# Substitutions in a nanobody against a Phage-Barnase-EndoU-ColicinE5/D-RelE like nuclease 2 domain-containing protein

Target sequence: MRRLSDYADRDIRLTDERLEHIEQRSEMKGQIDRIEETLQKPDDIRKSEQDEDVFLYYRQYDETRVTEKYLLVVVKIGVDSPFVITAFYTDRIKSGTVVDVE

Starting nanobody, numbered sequentially along the chain: QVQLQESGGGLVQAGGSLRLSCAASGRTYILVNVGWFRQAPGKEREFVAAIRLARGDTYDADSVKGRFAISRDNAKNTVYLQMNSLKPEDTAVYYCAASLRRRISTDESAYAYWGQGTQVTVSS

Modelled complex:
């Protein structure tokens, strides 16, 4: 299990099970440093419309092995210790309530 | 949904001390910074002090530096403002406010959640 930090210095857990699931996408293999960078220096954060304890951290990358340029890291921040649900590259920032972190 | 409730205001003699409390309830785990603002009659609301909840580092307005101290107790979801060496100029309604922003800001527009305020009156 790894412990990552976000922009608010929160301790975000990334379990081996979750990392294994994330790396089922070949472009996500070896991307843990980018996952943490996205948590620490997001370009955009949205609150999920479907679960208000779920937050969508986005960061744009100029070079990826796919056509998608945003890394999305999906995080649960609730009463229990925060953790990474999943991460993947995407072309779009989903609708949702913008979180003002600047 | 986050609610903030101030307490501890009242009447105090100049040179005295008072401690304000700001209790957070609801979805408190999303909060990043908590601060205090105050508004004297006929004046604009102004920044007093703020604290980053995770690291505990603080920022104080020049007008209160050395006299006021902000602190937190994360287990109680409560932030405190210790006010010492009080002056009549400190008379105001004091508001607790909370922010999701990375950095502490002195601008009230940076704060998403607000309490109802507590009156502090400092007599000569």
């Amino acid at each position: 299990m790894r412990r990552l930090s976000d922009y608010a210095d929160r301790d975000i857990r990334l379990t081996d099970e979750r990392l294994e699931h994330i790396e089922q996408r070949s472009e996500m293999k070896g991307q843990i440093d980018r996952i943490e960078e996205t948590l620490q220096k997001p370009d955009d954060i949205r609150k999920s419309e479907q679960d208000e304890d779920v937050f969508l951290y986005y960061r744009q990358y100029d070079e990826t092995r796919v056509t998608e340029k945003y890394l999305l890291v999906v995080v649960k921040i609730g009463v229990d210790s925060p953790f990474v649900i999943t991460a993947f590259y995407t072309d779009r920032i989903k609708s949702g309530t913008v979180v003002d972190v600047e | 949904q986050v609610q903030l409730q101030e307490s501890g205001g009242g009447l105090v003699q100049a040179g005295g001390s008072l401690r304000l409390s700001c209790a957070a309830s609801g979805r408190t785990y999303i909060l990043v910074n908590v601060g205090w603002f105050r508004q004297a009659p006929g004046k604009e609301r102004e920044f007093v002090a703020a604290i980053r909840l995770a690291r505990g580092d603080t920022y104080d307005a020049d007008s209160v530096k050395g006299r006021f101290a902000i602190s937190r107790d994360n287990a109680k979801n409560t932030v405190y403002l210790q006010m010492n060496s009080l002056k009549p100029e400190d008379t105001a309604v004091y508001y607790c406010a909370a922010s999701l922003r990375r950095r502490i800001s002195t601008d009230e527009s940076a704060y998403a959640y607000w309490g109802q305020g507590t009156q502090v009156t400092v007599s000569s």

All structures and binding effects described here are computed predictions rather than measurements.

## Trial 1: R102->F

In the binder's CDR3, R102 lies against target Y7 and shares a backbone-to-backbone hydrogen bond with target V101. Replacing it with phenylalanine is expected to hurt greatly, so the starting design stays. The variant has no reliable placement on the target. A rigid ring may not fit where a flexible chain does.

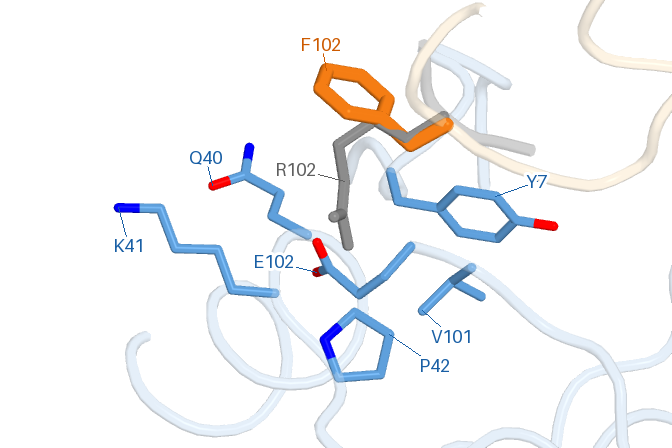
R102->F near target Y7, Q40, V101 and E102, with the old side chain gray, the new one orange and target residues blue. Here and below, any dashes link polar atoms that lie close in one sampled model; some don't hold up in repeat predictions, and the text doesn't count them.

## Trial 2: R55->W

The binder's R55, in CDR2, rests against target D9 and forms a salt bridge with it. With tryptophan here, the design is far inferior by the score and is set aside. No dependable complex emerges, plausibly because a bulky, neutral indole cannot replace the charge pairing.

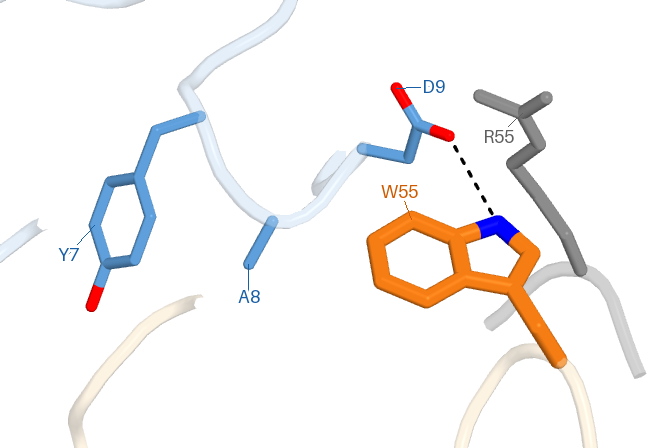
R55->W beside target Y7, A8 and D9.

## Trial 3: V32->W

The small CDR1 residue V32 touches target Y7 and A8. Enlarging it to tryptophan is expected to hurt badly, and valine stays. The binder's position becomes uncertain, which suggests too little room for a large ring.

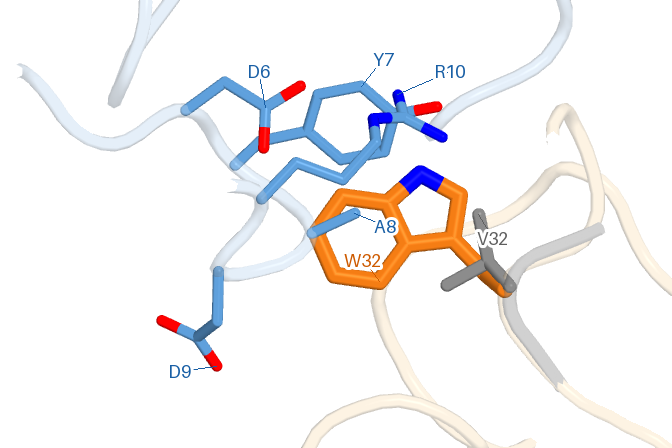
V32->W near target Y7, A8 and D9, with the variant laid onto the earlier design's pose.

## Trial 4: Y29->I

Also in CDR1, Y29 hydrogen-bonds to target D53 and lies against D53, I77, G78 and V79. The isoleucine variant is inferior by the score and is dropped. Its binding geometry is unresolved, but isoleucine has neither the hydroxyl nor the broad ring that probably suit this partly polar patch.

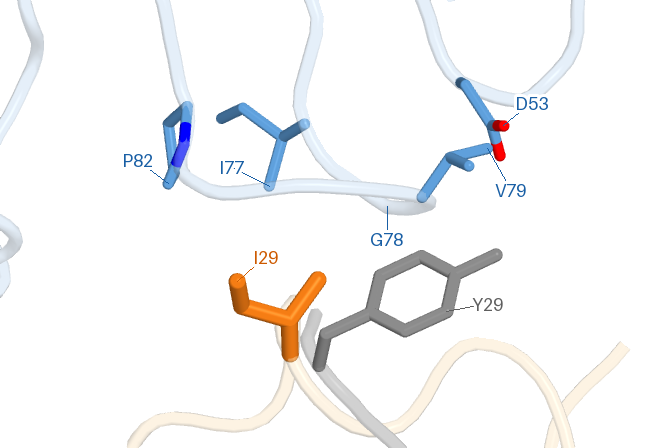
Y29->I with target D53, I77, G78 and V79.

## Trial 5: L100->F

The binder's L100, in CDR3, hydrogen-bonds through its backbone to target Y7 and touches target V99. Phenylalanine is expected to hurt severely, leaving the starting design in place. No trustworthy arrangement is found. Both side chains are hydrophobic, so the difficulty may be one of shape.

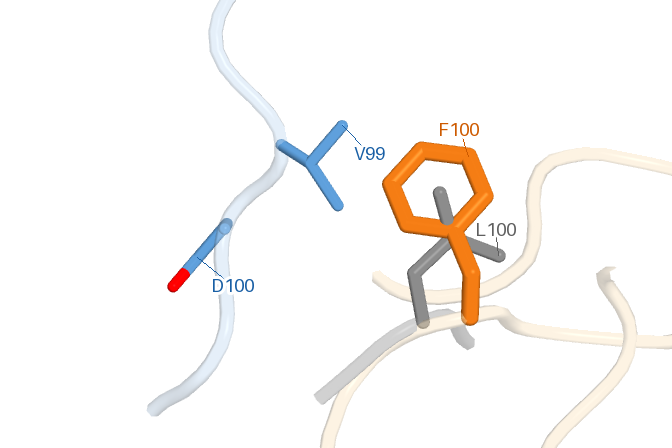
L100->F near target V99 and D100.

## Trial 6: R102->A

This substitution trims the binder's R102, which contacts target Y7 and V101, to alanine. The result is superior by the score and becomes the best design so far.

A102 keeps both the Y7 contact and the backbone bond to V101, suggesting that neither needs a long side chain. Elsewhere the interface shifts. Binder R27 reaches target G78, while binder Y29 gains a backbone bond to G78 and a contact with D80 but loses its D53 hydrogen bond and I77 contact. Binder L100 leaves target V99. The gain may come from this resettling rather than from alanine's own contacts.

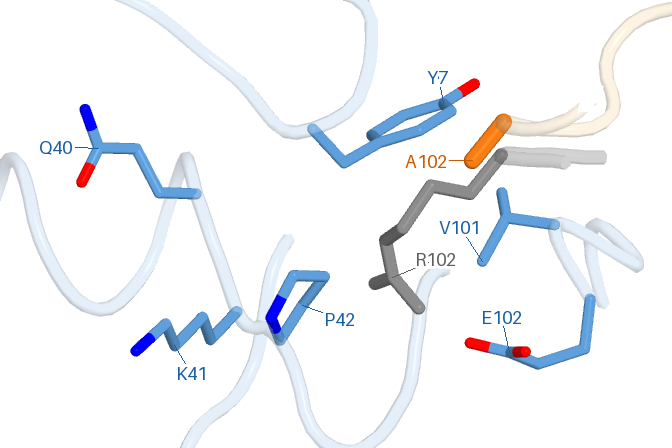
R102->A among target Y7, Q40, V101 and E102.

## Trial 7: L100->I

In the A102 design, binder L100 holds the target only through its backbone bond to Y7. Its isomer isoleucine is far inferior by the score, so leucine remains. The complex cannot be modelled with confidence. Isoleucine branches closer to the backbone and might disturb the loop, again pointing to shape.

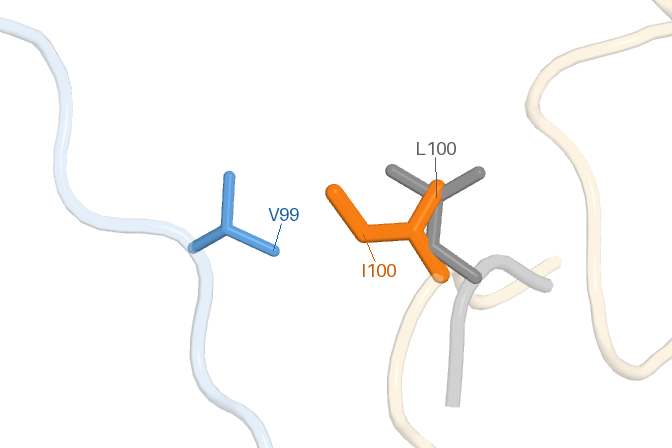
L100->I beside target V99.

## Trial 8: T28->A and D57->S

The binder's T28, in CDR1, only grazes target G78, and its D57, in CDR2, has no lasting contact. Changing them to alanine and serine is expected to help, and both substitutions join A102 in the best design so far.

Neither new residue steadily touches the target. Binder Y29 returns to D53, hydrogen bond included, and to I77. It gives up its G78 backbone bond and D80 contact, and binder R27 leaves G78. A loop adjustment could be responsible, as could removing a negative charge from a binder facing an acidic target, but the two effects cannot be separated.

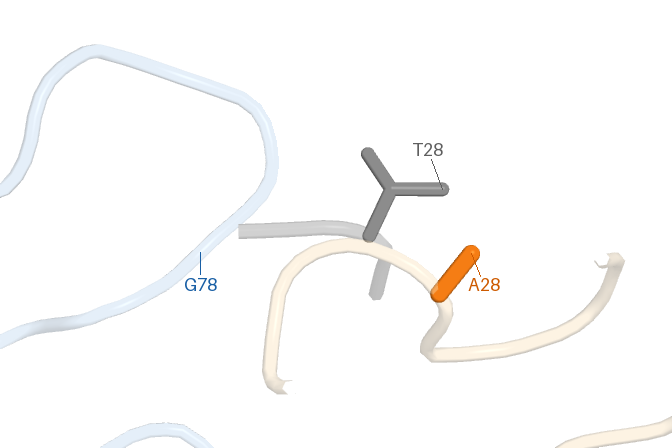
T28->A near target G78.

## Trial 9: R101->M

In CDR3, binder R101 runs along target D100, V101 and E102, with a salt bridge to D100 and a hydrogen bond to the E102 backbone. Methionine is expected to hurt and is not kept. M101 touches only E102, although binder R27 gains a contact with target D53. A long, flexible chain without the positive charge appears insufficient on this acidic stretch.

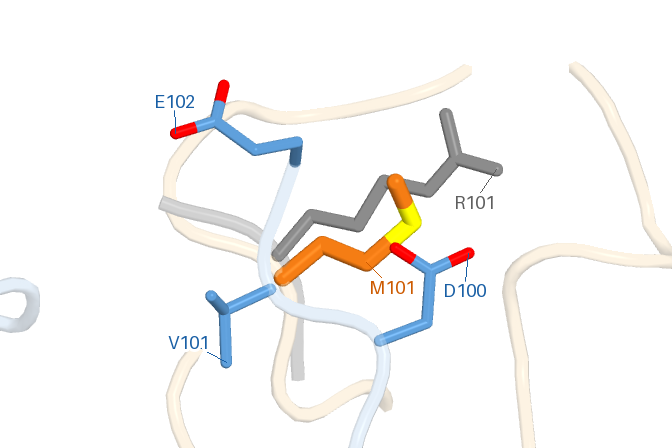
R101->M alongside target D100, V101 and E102.

## Trial 10: A102->R

The binder's A102 now makes only its backbone bond to target V101. Restoring arginine, with A28 and S57 present, is superior by the score and gives the new best design so far.

R102 keeps that bond, lies against target Y7 and hydrogen-bonds to the backbone of target Q40, while binder R101 loses its bond to the E102 backbone. The Q40 bond, absent from the starting design, may explain why arginine is now preferred. The ranking of alanine and arginine seems to depend on the rest of the binder.

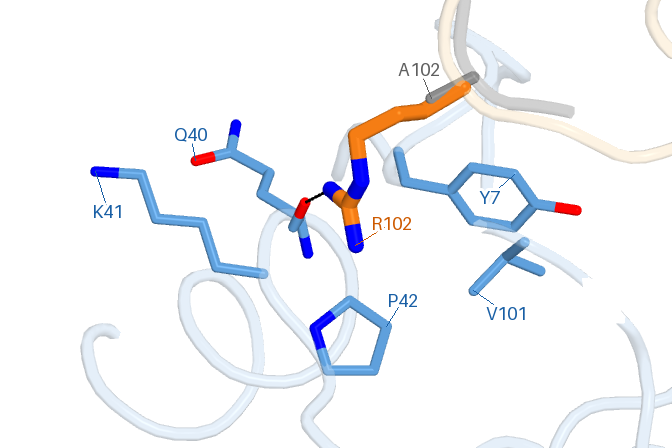
A102->R with target Y7, Q40 and V101.

## Trial 11: V32->S and R52->Y

Binder V32 touches target Y7 and A8, while R52, in CDR2, forms a salt bridge with D9 and a hydrogen bond to the Y7 backbone. Together, serine and tyrosine are expected to hurt greatly, and neither is retained. The variant finds no convincing position. Lost nonpolar contact, lost charge pairing or both could be the cause.

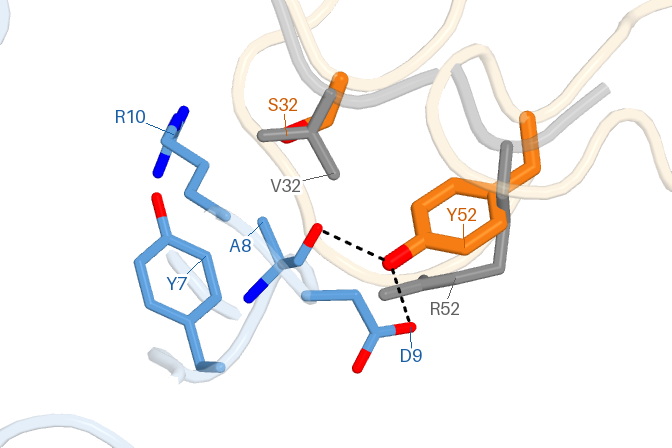
R52->Y and V32->S near target Y7, A8, D9 and R10.

## Trial 12: L100->Y

Binder L100 again touches target V99, alongside its backbone bond to Y7. By the score, tyrosine is far inferior, and the best design so far is unchanged. As with phenylalanine and isoleucine, the placement is unreliable. The site appears to require leucine's particular shape, though the contacts do not show why.

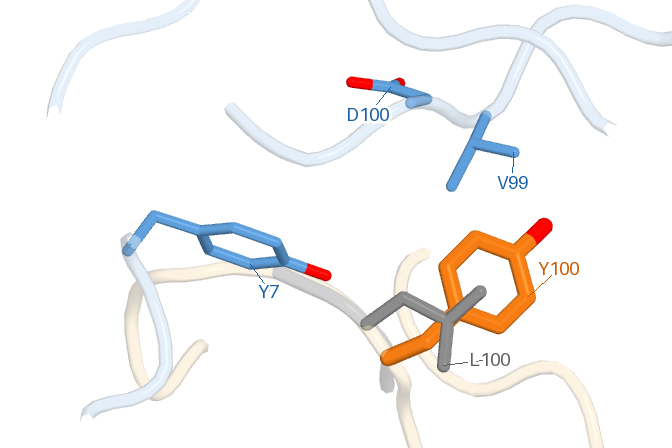
L100->Y near target Y7, V99 and D100.

## Trial 13: R101->E

Glutamate reverses the charge of binder R101, which lies along target D100, V101 and E102 and pairs with D100. The substitution is expected to hurt badly and is discarded. No credible complex is obtained, consistent with repulsion from the target's two acidic side chains.

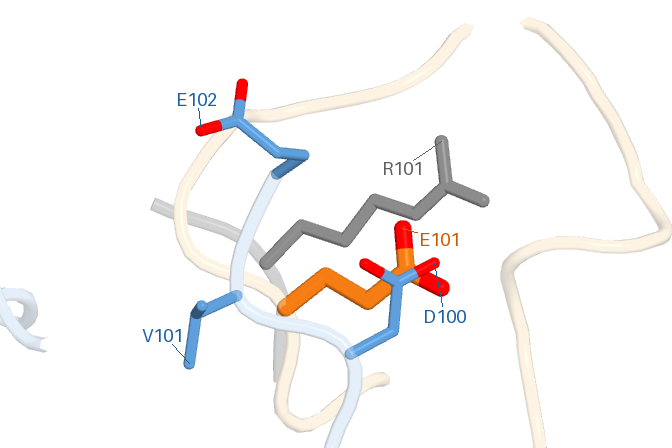
R101->E by target D100, V101 and E102.

## Trial 14: Y29->F and R55->G

These substitutions remove the hydroxyl of binder Y29, which bonds to target D53 while the residue covers I77 to V79, and the side chain of binder R55, which pairs with target D9. The combination is inferior by the score and is not carried forward.

F29 leaves D53 and I77, lying instead along target G78, V79, D80, S81 and P82 with a backbone bond to G78. G55 has no persistent contact, and binder L100 loses target V99. The new contacts apparently do not make up for the lost polar ones, but neither substitution can be blamed alone.

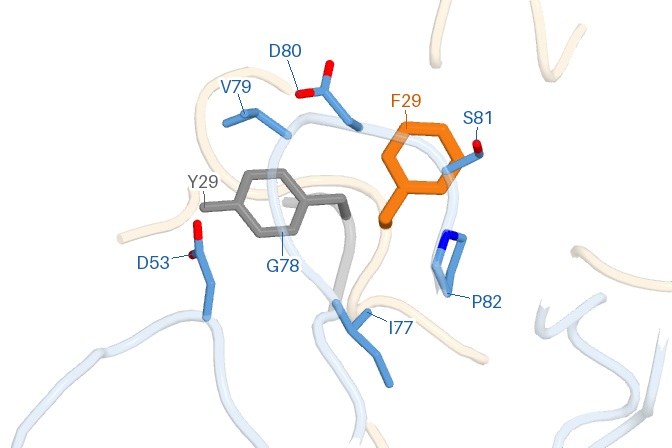
Y29->F with target D53 and the stretch from I77 to P82.

## Trial 15: R102->E

Binder R102 touches target Y7 and hydrogen-bonds to the backbones of Q40 and V101. Glutamate here is expected to hurt severely, so arginine stays. The binding mode becomes uncertain. Since alanine is tolerated, losing the positive charge is probably not the whole reason; a carboxylate may be unwelcome near backbone carbonyls and the target's acidic tail.

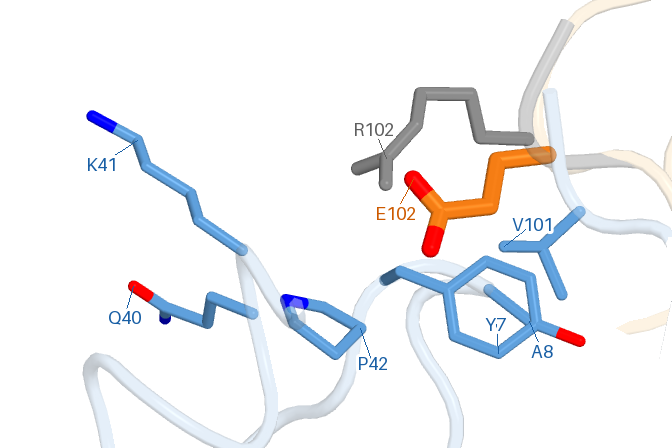
R102->E near target Y7, Q40 and V101, with the variant laid onto the earlier design's pose.

## Trial 16: L31->A

The binder's L31, in CDR1, merely brushes target R10. Shortening it to alanine proves inferior by the score, and leucine is kept. A31 makes no steady contact, but so small a change at the interface hardly explains the result. Leucine may help support the loop.

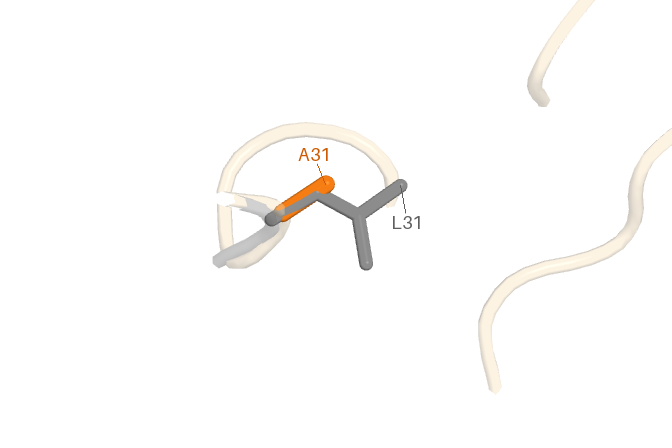
L31->A, with no target residue close enough to be drawn.

## Trial 17: A54->Y

In CDR2, binder A54 touches target D9. Tyrosine is expected to help, and it joins A28 and S57 in the best design so far. Y54 keeps the D9 contact and extends to target R10. There seems to be room here for a ring, which can cover more surface while the neighboring arginines keep their salt bridges.

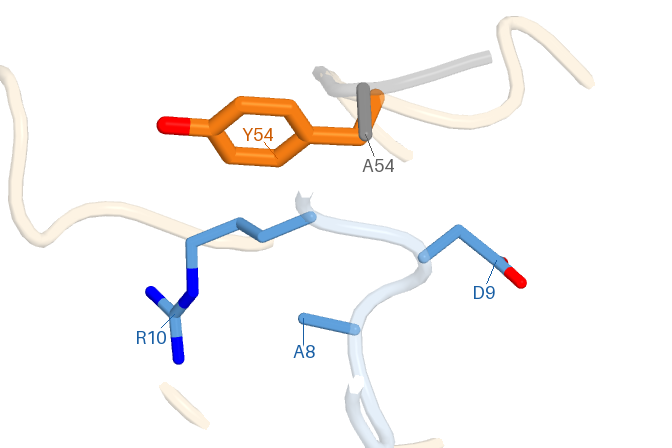
A54->Y beside target A8, D9 and R10.

## Trial 18: R101->Y

Tyrosine replaces binder R101, the salt-bridge partner of target D100 and a neighbor of target V101 and E102. The variant is far inferior by the score and is set aside. Y101 hydrogen-bonds to D100 and touches D100 and E102, but the salt bridge and V101 contact are gone. Taken with methionine and glutamate, this suggests that a neutral hydrogen bond cannot stand in for positive charge.

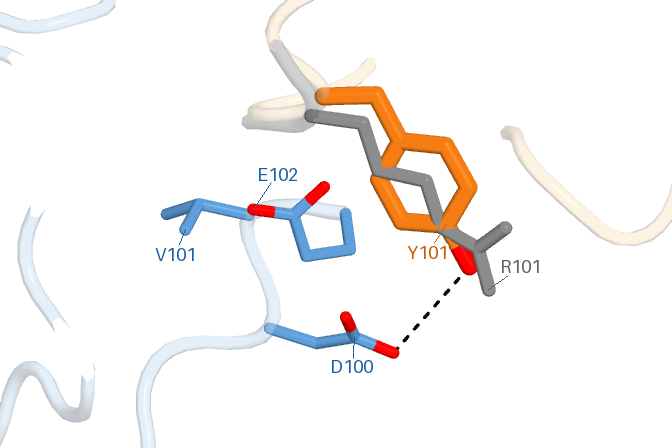
R101->Y against target D100, V101 and E102.

## The final design and what the target favors

The best design overall comes from trial 17 and carries T28->A, A54->Y and D57->S. It is far superior to the start by the score, and its interface is predicted with confidence.

Final sequence: QVQLQESGGGLVQAGGSLRLSCAASGRAYILVNVGWFRQAPGKEREFVAAIRLYRGSTYDADSVKGRFAISRDNAKNTVYLQMNSLKPEDTAVYYCAASLRRRISTDESAYAYWGQGTQVTVSS

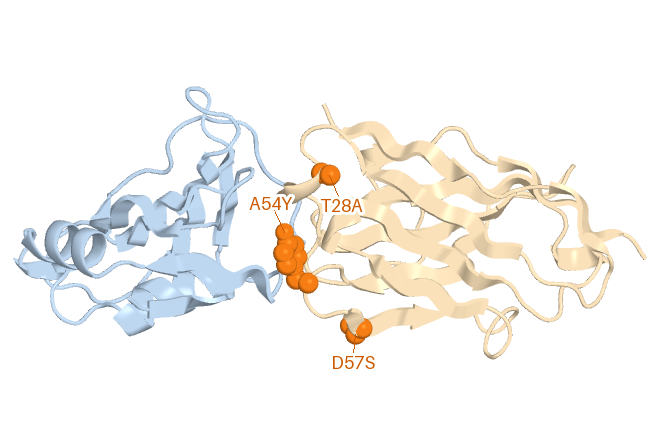
The whole final complex, with the target pale blue, the binder pale orange and side chains that differ from the start as orange spheres.

The predictions favor positive side chains facing the target's acidic residues. Binder R52 and R55 pair with target D9, and binder R101 with target D100. Binder R27 pairs with target D53, though it sits near the like charge of K47 and is never varied. At binder position 102, alanine is tolerated, but with A28 and S57 present arginine is preferred; in the final model it reaches the target's Q40 backbone and pairs with E102.

Between these charges, the predictions favor particular shapes: leucine at binder position 100 by target Y7 and V99, compact valine at 32 against Y7 and A8, and tyrosine at 29 spanning D53 and I77 to V79. The untested binder I30 contacts target F55 and R10, and L31 is worth keeping despite its marginal contact. Tyrosine at binder position 54 adds coverage of target R10, while alanine at 28 and serine at 57 are favored as a pair.

The predictions argue against acidic residues at binder positions 101 and 102, neutral replacements for R101, and aromatic rings at 32, 55, 100, 101 or 102. Even a conservative substitution at L100 is expected to hurt.